The starting design was a 72-residue, three-helix minibinder lying against a largely helical surface of an ankyrin-repeat protein from Spiruromorpha nematodes. All the structures and binding effects described here came from calculation, not experiment.

Target sequence (possibly one domain of the protein): MSTASDTYLYEKQFLLSAERGDIGSVRKLLEFYKCTDAFNINCLDPLGRSALHIAVENENIELIELLLDHNIETGDAILYAIVEENVEAVEILLEHLEKIGKFNPEVSFAAFVACALLKSCRYLLCSDALPS

Starting binder: NPPINEEEMLREQRELKEEVKKARESGDEEAWEKLLEKIKEQMRKYNYKEKYIELIERVAARVRRRLRRRRQ

This is the structural model for those sequences.
Amino acid sequence: MSTASDTYLYEKQFLLSAERGDIGSVRKLLEFYKCTDAFNINCLDPLGRSALHIAVENENIELIELLLDHNIETGDAILYAIVEENVEAVEILLEHLEKIGKFNPEVSFAAFVACALLKSCRYLLCSDALPS
Amino acid sequence: NPPINEEEMLREQRELKEEVKKARESGDEEAWEKLLEKIKEQMRKYNYKEKYIELIERVAARVRRRLRRRRQ
């Protein structure tokens, strides 16, 4: 049914839809993948980013949740999220890893500490002596 | 390398997590710095990969710089 060039086109469309934040197109492609296994949902763009990395970088929480619901590989996405200072993404990724039974104390503890530091910074910067 | 007692490690981390919550709520920078050193020592005790310790240091350095700039 699908050839190698068809697979490439699906993967390109998948990553482009993720980049654009087009949830509807990503959902359709994920459902197509679920039914046919026609492309690799863990494919990487030319910069080495998966759809999940793209969603983290773009702060697109809805897309992150959609991809995780379809069991996209998380890889180093937690570390990527910490570097991007995307605390919400870190918390969602940690909850997902615990849910699927892939808890890793080393990553989880480092992420918890990093998030606590980042949250502390936001509080102190926002708690100016003058009311906001 | 010696075997890691995962149960003891997790217990120590739970205690450290509670200290982190208190330090965050207080906003006490000196308490934070002492706690960060304690955390890094615990991670080294259990042979965590250096990249995780370095990550925490990178984040801490960014936070310190932002706080210092605000005071100036």

The binder's first helix laid Q13, L16, K17 and V20 against the target's F109 and F112. From the second, W32, L36 and I39 covered the target's V113, A116 and L117 between them, and the loop after it met the target's E106. The long third helix ran from the target's L79 to L125, with the binder's R62 and R66 forming salt bridges to the target's E85. Each mutant was built on the best design so far, the current lead, and compared with it.

I56→W + R66→Y sharply decreased predicted affinity. No reliable pose emerged, so only the old contacts offer clues. The binder's I56 had rested on the target's A110 and V113, where tryptophan may be too bulky, and tyrosine cannot replace R66's salt bridge to the target's E85.

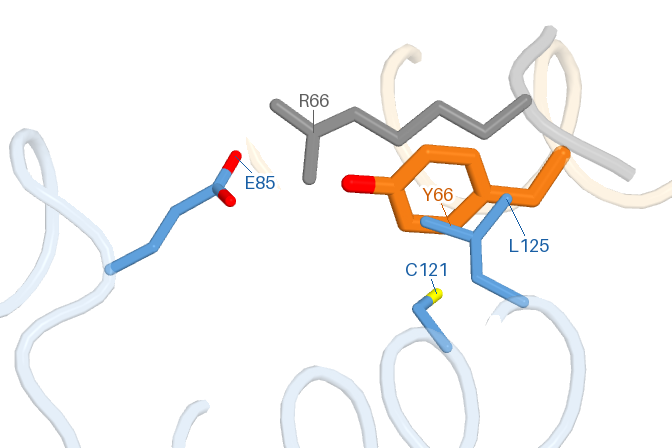
R66→Y beside the target's E85, C121 and L125, with the old side chain gray, the new one orange and target residues blue. Each close-up shows one of several predicted models, with close polar atoms joined by dashes; a bond that most other predictions lack is treated as absent in the text.

I39→E + K49→R + Y52→R was strongly disfavored by the calculation, and its placement was also uncertain. The binder's I39 had touched the target's F109 and V113, and its Y52 had covered L79, E106, V107 and A110. Putting charges onto these mostly nonpolar surfaces was probably costly.

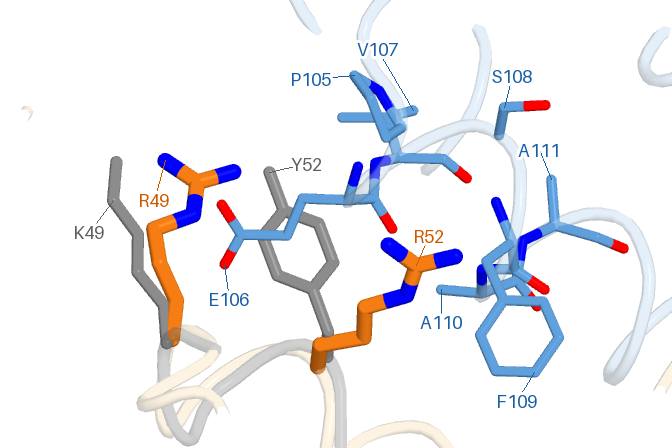
Y52→R and K49→R, laid onto the earlier pose, near the target's P105 through A111.

With E29→Q + V59→T, predicted affinity increased. Threonine is about the size of valine, and it kept the contacts with the target's L117 and L118 while adding A114. The binder's Q29 brushed the target's L124, where glutamate had made no lasting contact. Either substitution could have helped, and both went into the current lead.

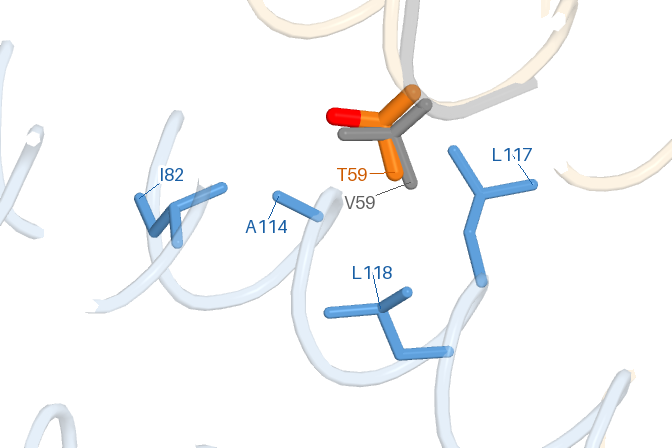
V59→T among the target's I82, A114, L117 and L118.

L36→M + Y48→F lowered predicted affinity. Methionine reached the target's V113 as well as L117, and phenylalanine kept tyrosine's contacts with the target's E106 and F109. Elsewhere, though, the binder's W32 lost its hydrogen bond to the target's S120, and its T59 left A114. These conservative changes may have unsettled the neighboring packing.

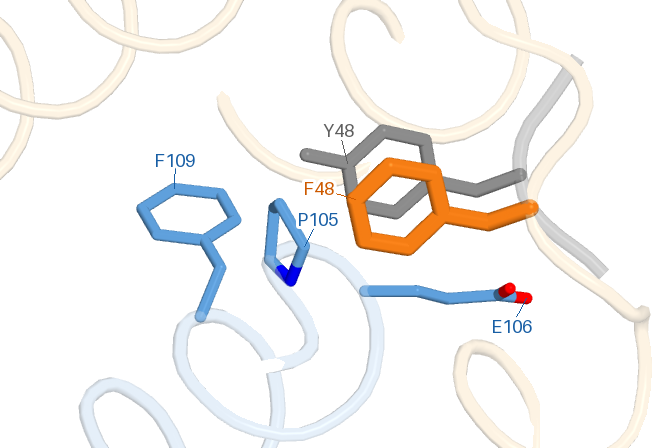
Y48→F next to the target's P105, E106 and F109.

The calculation heavily disfavored R24→S + Y48→K + R62→I. Serine removed a positive charge near the target's K119 and hydrogen-bonded to the backbone of A116. But lysine lost the contact tyrosine had made with the target's F109, and isoleucine gave up both the salt bridge to E85 and a hydrogen bond to the I82 backbone. Those losses plausibly outweighed any gain.

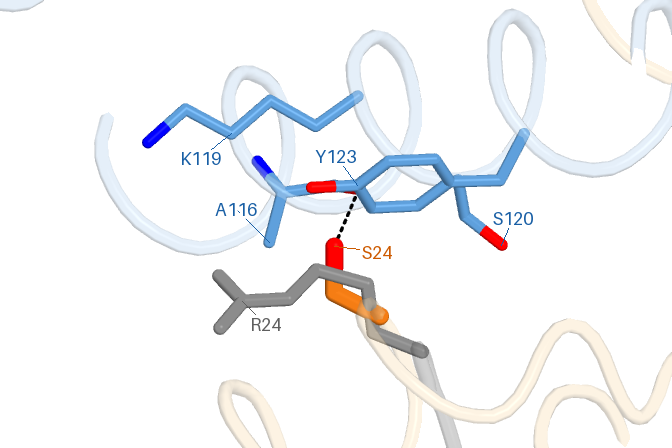
R24→S with the target's A116, K119, S120 and Y123.

Predicted affinity fell steeply for E25→L + Y48→F + R62→K + R66→F. The binder's residues 25 and 48 kept their contacts, and K62 still paired with the target's E85. F66 lay on the target's C121 and L125 but could form no salt bridge. That loss is one likely cause, although Y48→F had now appeared in two disfavored mutants.

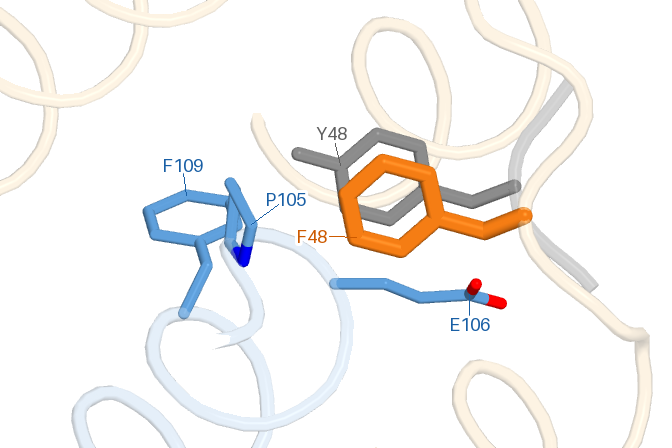
Y48→F alongside the target's P105, E106 and F109.

R24→K + I56→F also brought a large decrease in predicted affinity. Lysine left a positive charge close to the target's K119. Phenylalanine touched the target's V113 as isoleucine had, but the binder's A60 came off L117 and its W32 lost the hydrogen bond to S120. The ring may have wedged the surfaces apart, despite some new contacts elsewhere.

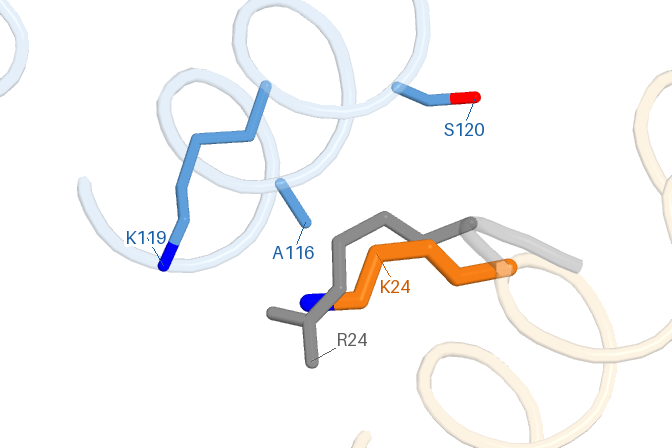
R24→K near the target's A116, K119 and S120.

K21→R + R24→A + Y52→L + L55→V raised predicted affinity. Alanine removed the like charge beside the target's K119 and only grazed A116 and S120, while R21 stayed on the target's F112. L52 retained the target's E106, V107 and A110 but released L79, which the binder's V55 and K51 picked up. Reduced repulsion and a closer fit are both plausible explanations, and all four substitutions were carried forward.

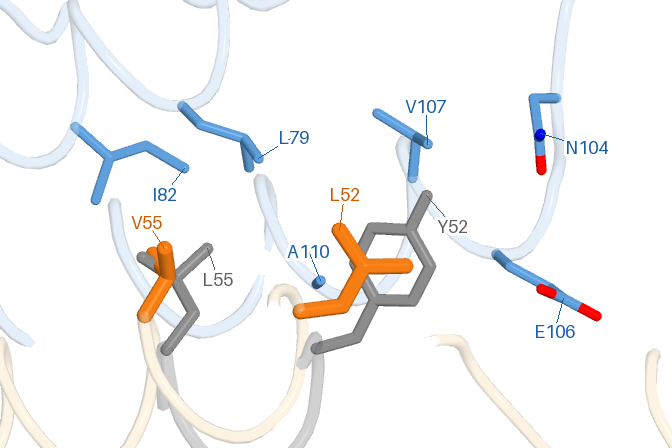
Y52→L and L55→V facing the target's L79, I82, N104, E106, V107 and A110.

For E19→L + I56→V, predicted affinity dropped sharply. The binder's residue 19 had no stable target contact in either form, and valine kept isoleucine's contacts with the target's A110 and V113. The visible change was along the first helix, where the binder's V20 and R21 left the target's F112 and its K17 left F109. The local contacts do not explain that rearrangement.

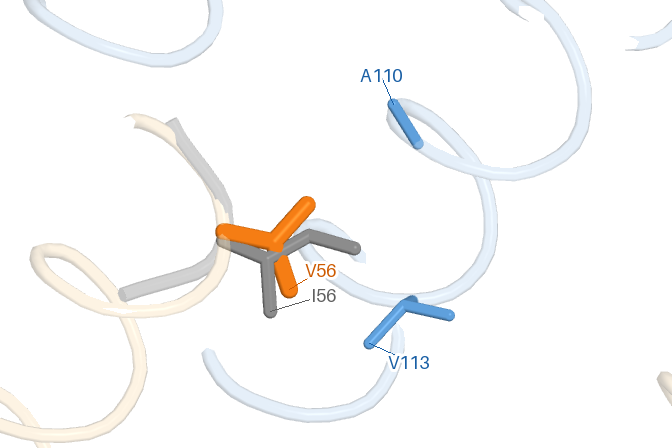
I56→V against the target's A110 and V113.

V20→L + A24→V + M43→V + K49→H was disfavored by a wide margin in the calculation. L20 touched the target's V113 and A116 instead of F112, which the binder's R21 also lost. V24 pressed on the target's A116, S120 and Y123, V43 withdrew from the interface, and H49 changed little. Extra bulk on the first helix may have pushed it off the target's F112.

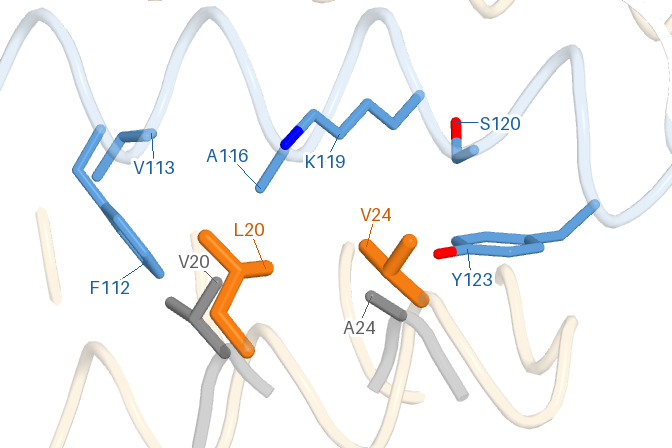
V20→L and A24→V with the target's F112, V113, A116, K119, S120 and Y123.

A large loss of predicted affinity followed Q13→Y + R21→F + I39→M + L67→T, with no dependable pose to inspect. The binder's Q13 had hydrogen-bonded to the backbone of the target's P105, a bond the much larger tyrosine might not reproduce. The other three residues had contacted the target's F112, F109, V113 and L124, so the cause could lie in several places.

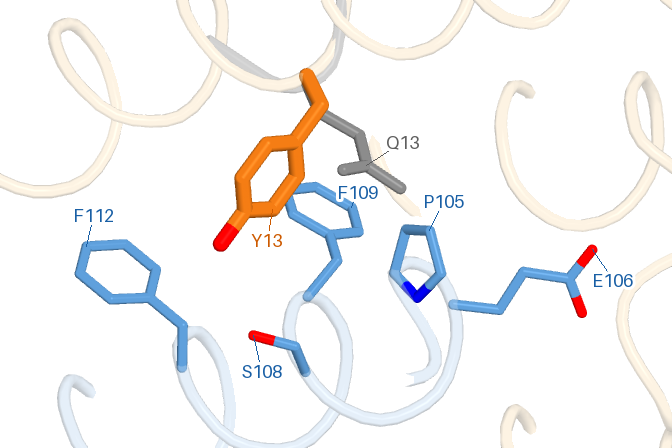
Q13→Y, laid onto the earlier pose, near the target's P105, E106, S108, F109 and F112.

Q13→M + A24→L + K51→F + R58→V decreased predicted affinity. Methionine stayed on the target's F109 but lost the hydrogen bond to the P105 backbone. Leucine reached the target's K119 and S120, phenylalanine took over lysine's contact with L79, and valine dropped a faint contact with V83. The added nonpolar surface apparently did not make up for what was lost.

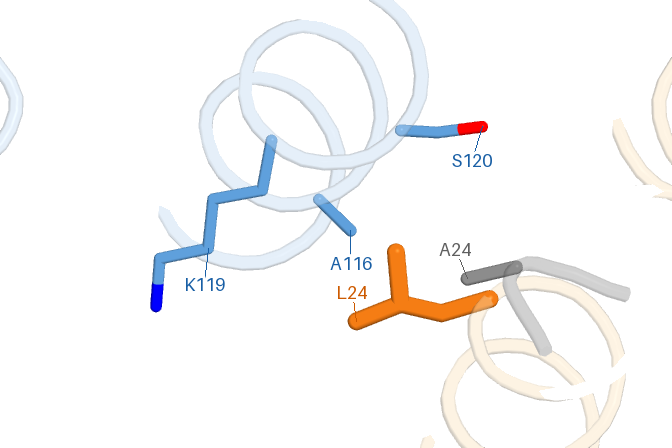
A24→L beside the target's A116, K119 and S120.

K17→F + Q42→P cut predicted affinity severely, and the binder shifted on the target. K17 had lain across the target's F109 and F112, whereas F17 ended up by K119 and S120. The binder's Q13 and L16 lost F109, and its V20 lost F112. Proline lacks the backbone NH that a helix needs, so it may have distorted the second helix and contributed to the move.

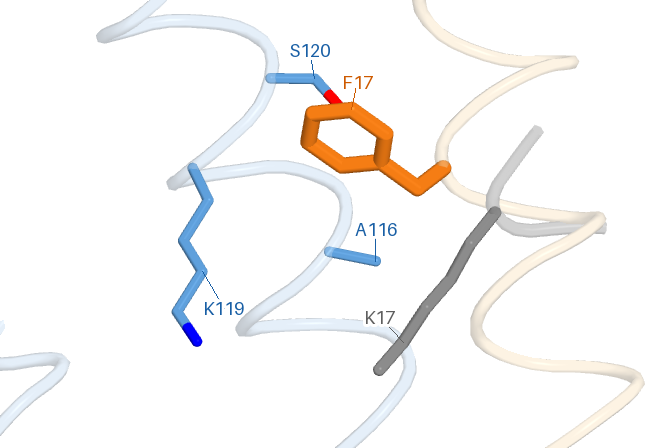
K17→F near the target's A116, K119 and S120, with the old binder laid onto the new pose.

The calculation strongly disfavored K17→A + I56→M + R62→Q + L67→F and settled on no trustworthy pose. Alanine removed the long side chain that had covered the target's F109 and F112, and glutamine removed a charge paired with its E85. Methionine and phenylalanine also changed the shapes presented to the target's A110, V113 and L124. Any of these could have mattered.

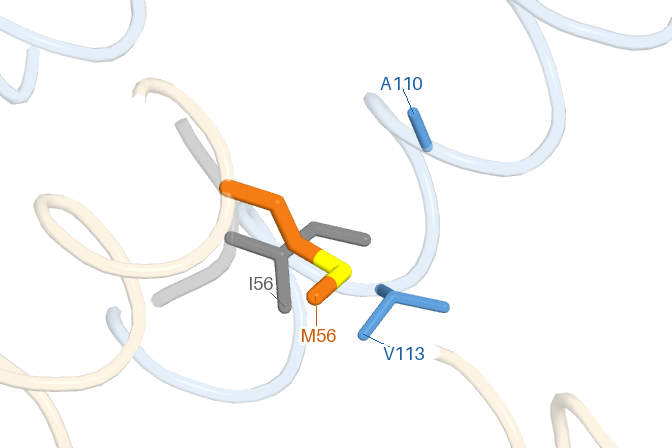
I56→M, laid onto the earlier pose, by the target's A110 and V113.

E6→Y + Y46→F + V55→L + R70→A left predicted affinity essentially unchanged. Y6 gained a contact with the target's P105, F46 still skimmed E106, and L55 held I82 but not L79. Alanine gave up R70's salt bridge to the target's D128, suggesting that this peripheral pairing was dispensable or that a gain offset it. The current lead stayed in place.

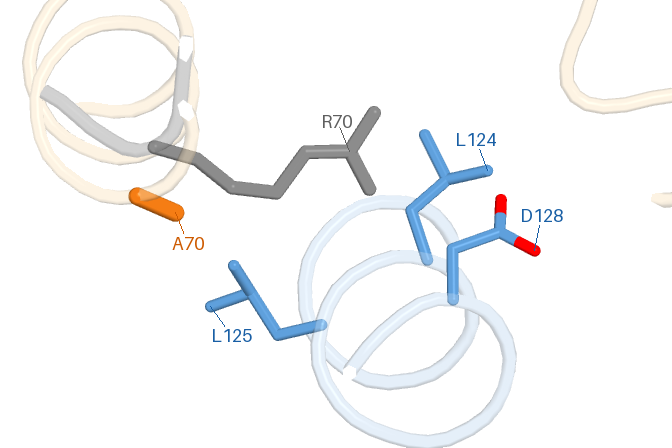
R70→A near the target's L124, L125 and D128.

Predicted affinity held about steady with D28→S + Q42→H. The binder's loop residue 28 stayed clear of the target. Histidine lay more fully against the target's F109 than glutamine had, but the extra contact brought no evident benefit, and neither substitution was kept.

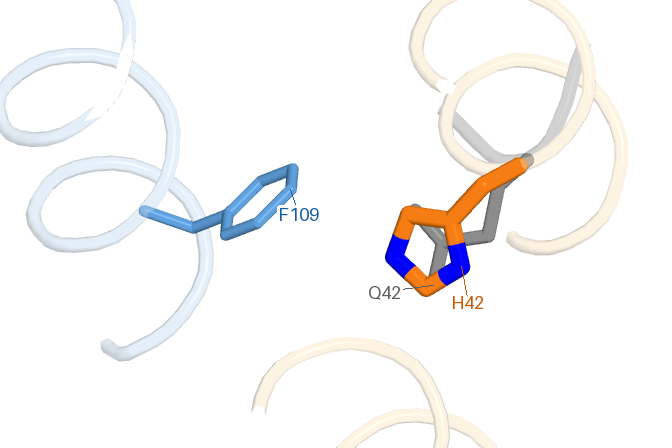
Q42→H next to the target's F109.

E25→A + K40→Y + I56→V increased predicted affinity. Neither the binder's residue 25 nor its residue 40 had a stable target contact before or after, and V56 remained on the target's A110 and V113. Elsewhere, the binder's M9, M43 and L67 gained contacts with the target's P105, A110 and C121, respectively, while its R62 lost a backbone hydrogen bond to V83. The binder may have seated more closely. Since I56→V had also been part of a strongly disfavored mutant, the accompanying substitutions seem to matter, and valine alone cannot take the credit.

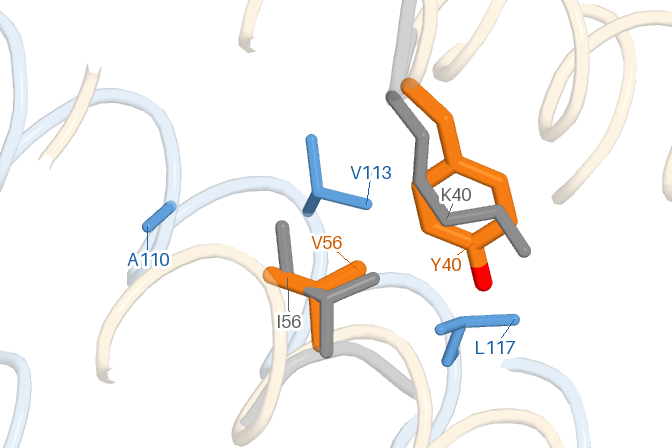
I56→V and K40→Y with the target's A110, V113 and L117.

That mutant was the best design overall, with a confidently modelled interface and a predicted affinity far above the starting design's. It carried K21→R + R24→A + E25→A + E29→Q + K40→Y + Y52→L + L55→V + I56→V + V59→T.

Final binder: NPPINEEEMLREQRELKEEVRKAAASGDQEAWEKLLEKIYEQMRKYNYKEKLIEVVERTAARVRRRLRRRRQ

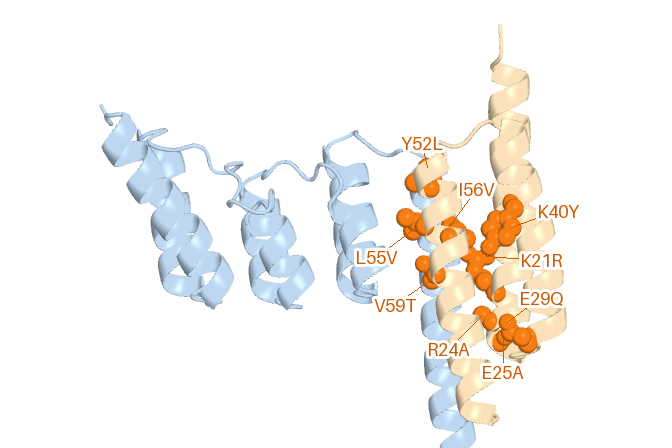
The final complex, with the target pale blue, the binder pale orange and side chains that differ from the start shown as orange spheres.

For this target, the predictions favor a binder that covers the nonpolar face from F109 to L118 with closely fitting side chains. On the binder's third helix, that meant compact L52, V55, V56 and T59 against the target's I82, A110, V113, A114 and L117, followed by V63 and L67 toward C121 and L124. On the second helix, the binder's W32, L36 and I39 supplied larger hydrophobic groups. The target's F109 and F112 were covered by the binder's L16, V20 and Y48 and the long side chains of K17 and R21.

Around that core, the calculations favor keeping the binder's R62 and R66 opposite the target's E85, its Q13 bonded to the backbone of P105, and its W32 bonded to S120. Alanine at binder position 24 fared best, placing neither charge nor bulk beside the target's K119. Disfavored mutants carried charges at binder positions 39 and 52, residues bulkier or longer than isoleucine at 56, replacements for Y48, or a proline within a helix. Because substitutions always came in groups, these preferences are inferences about combinations, and none was established for a single residue alone.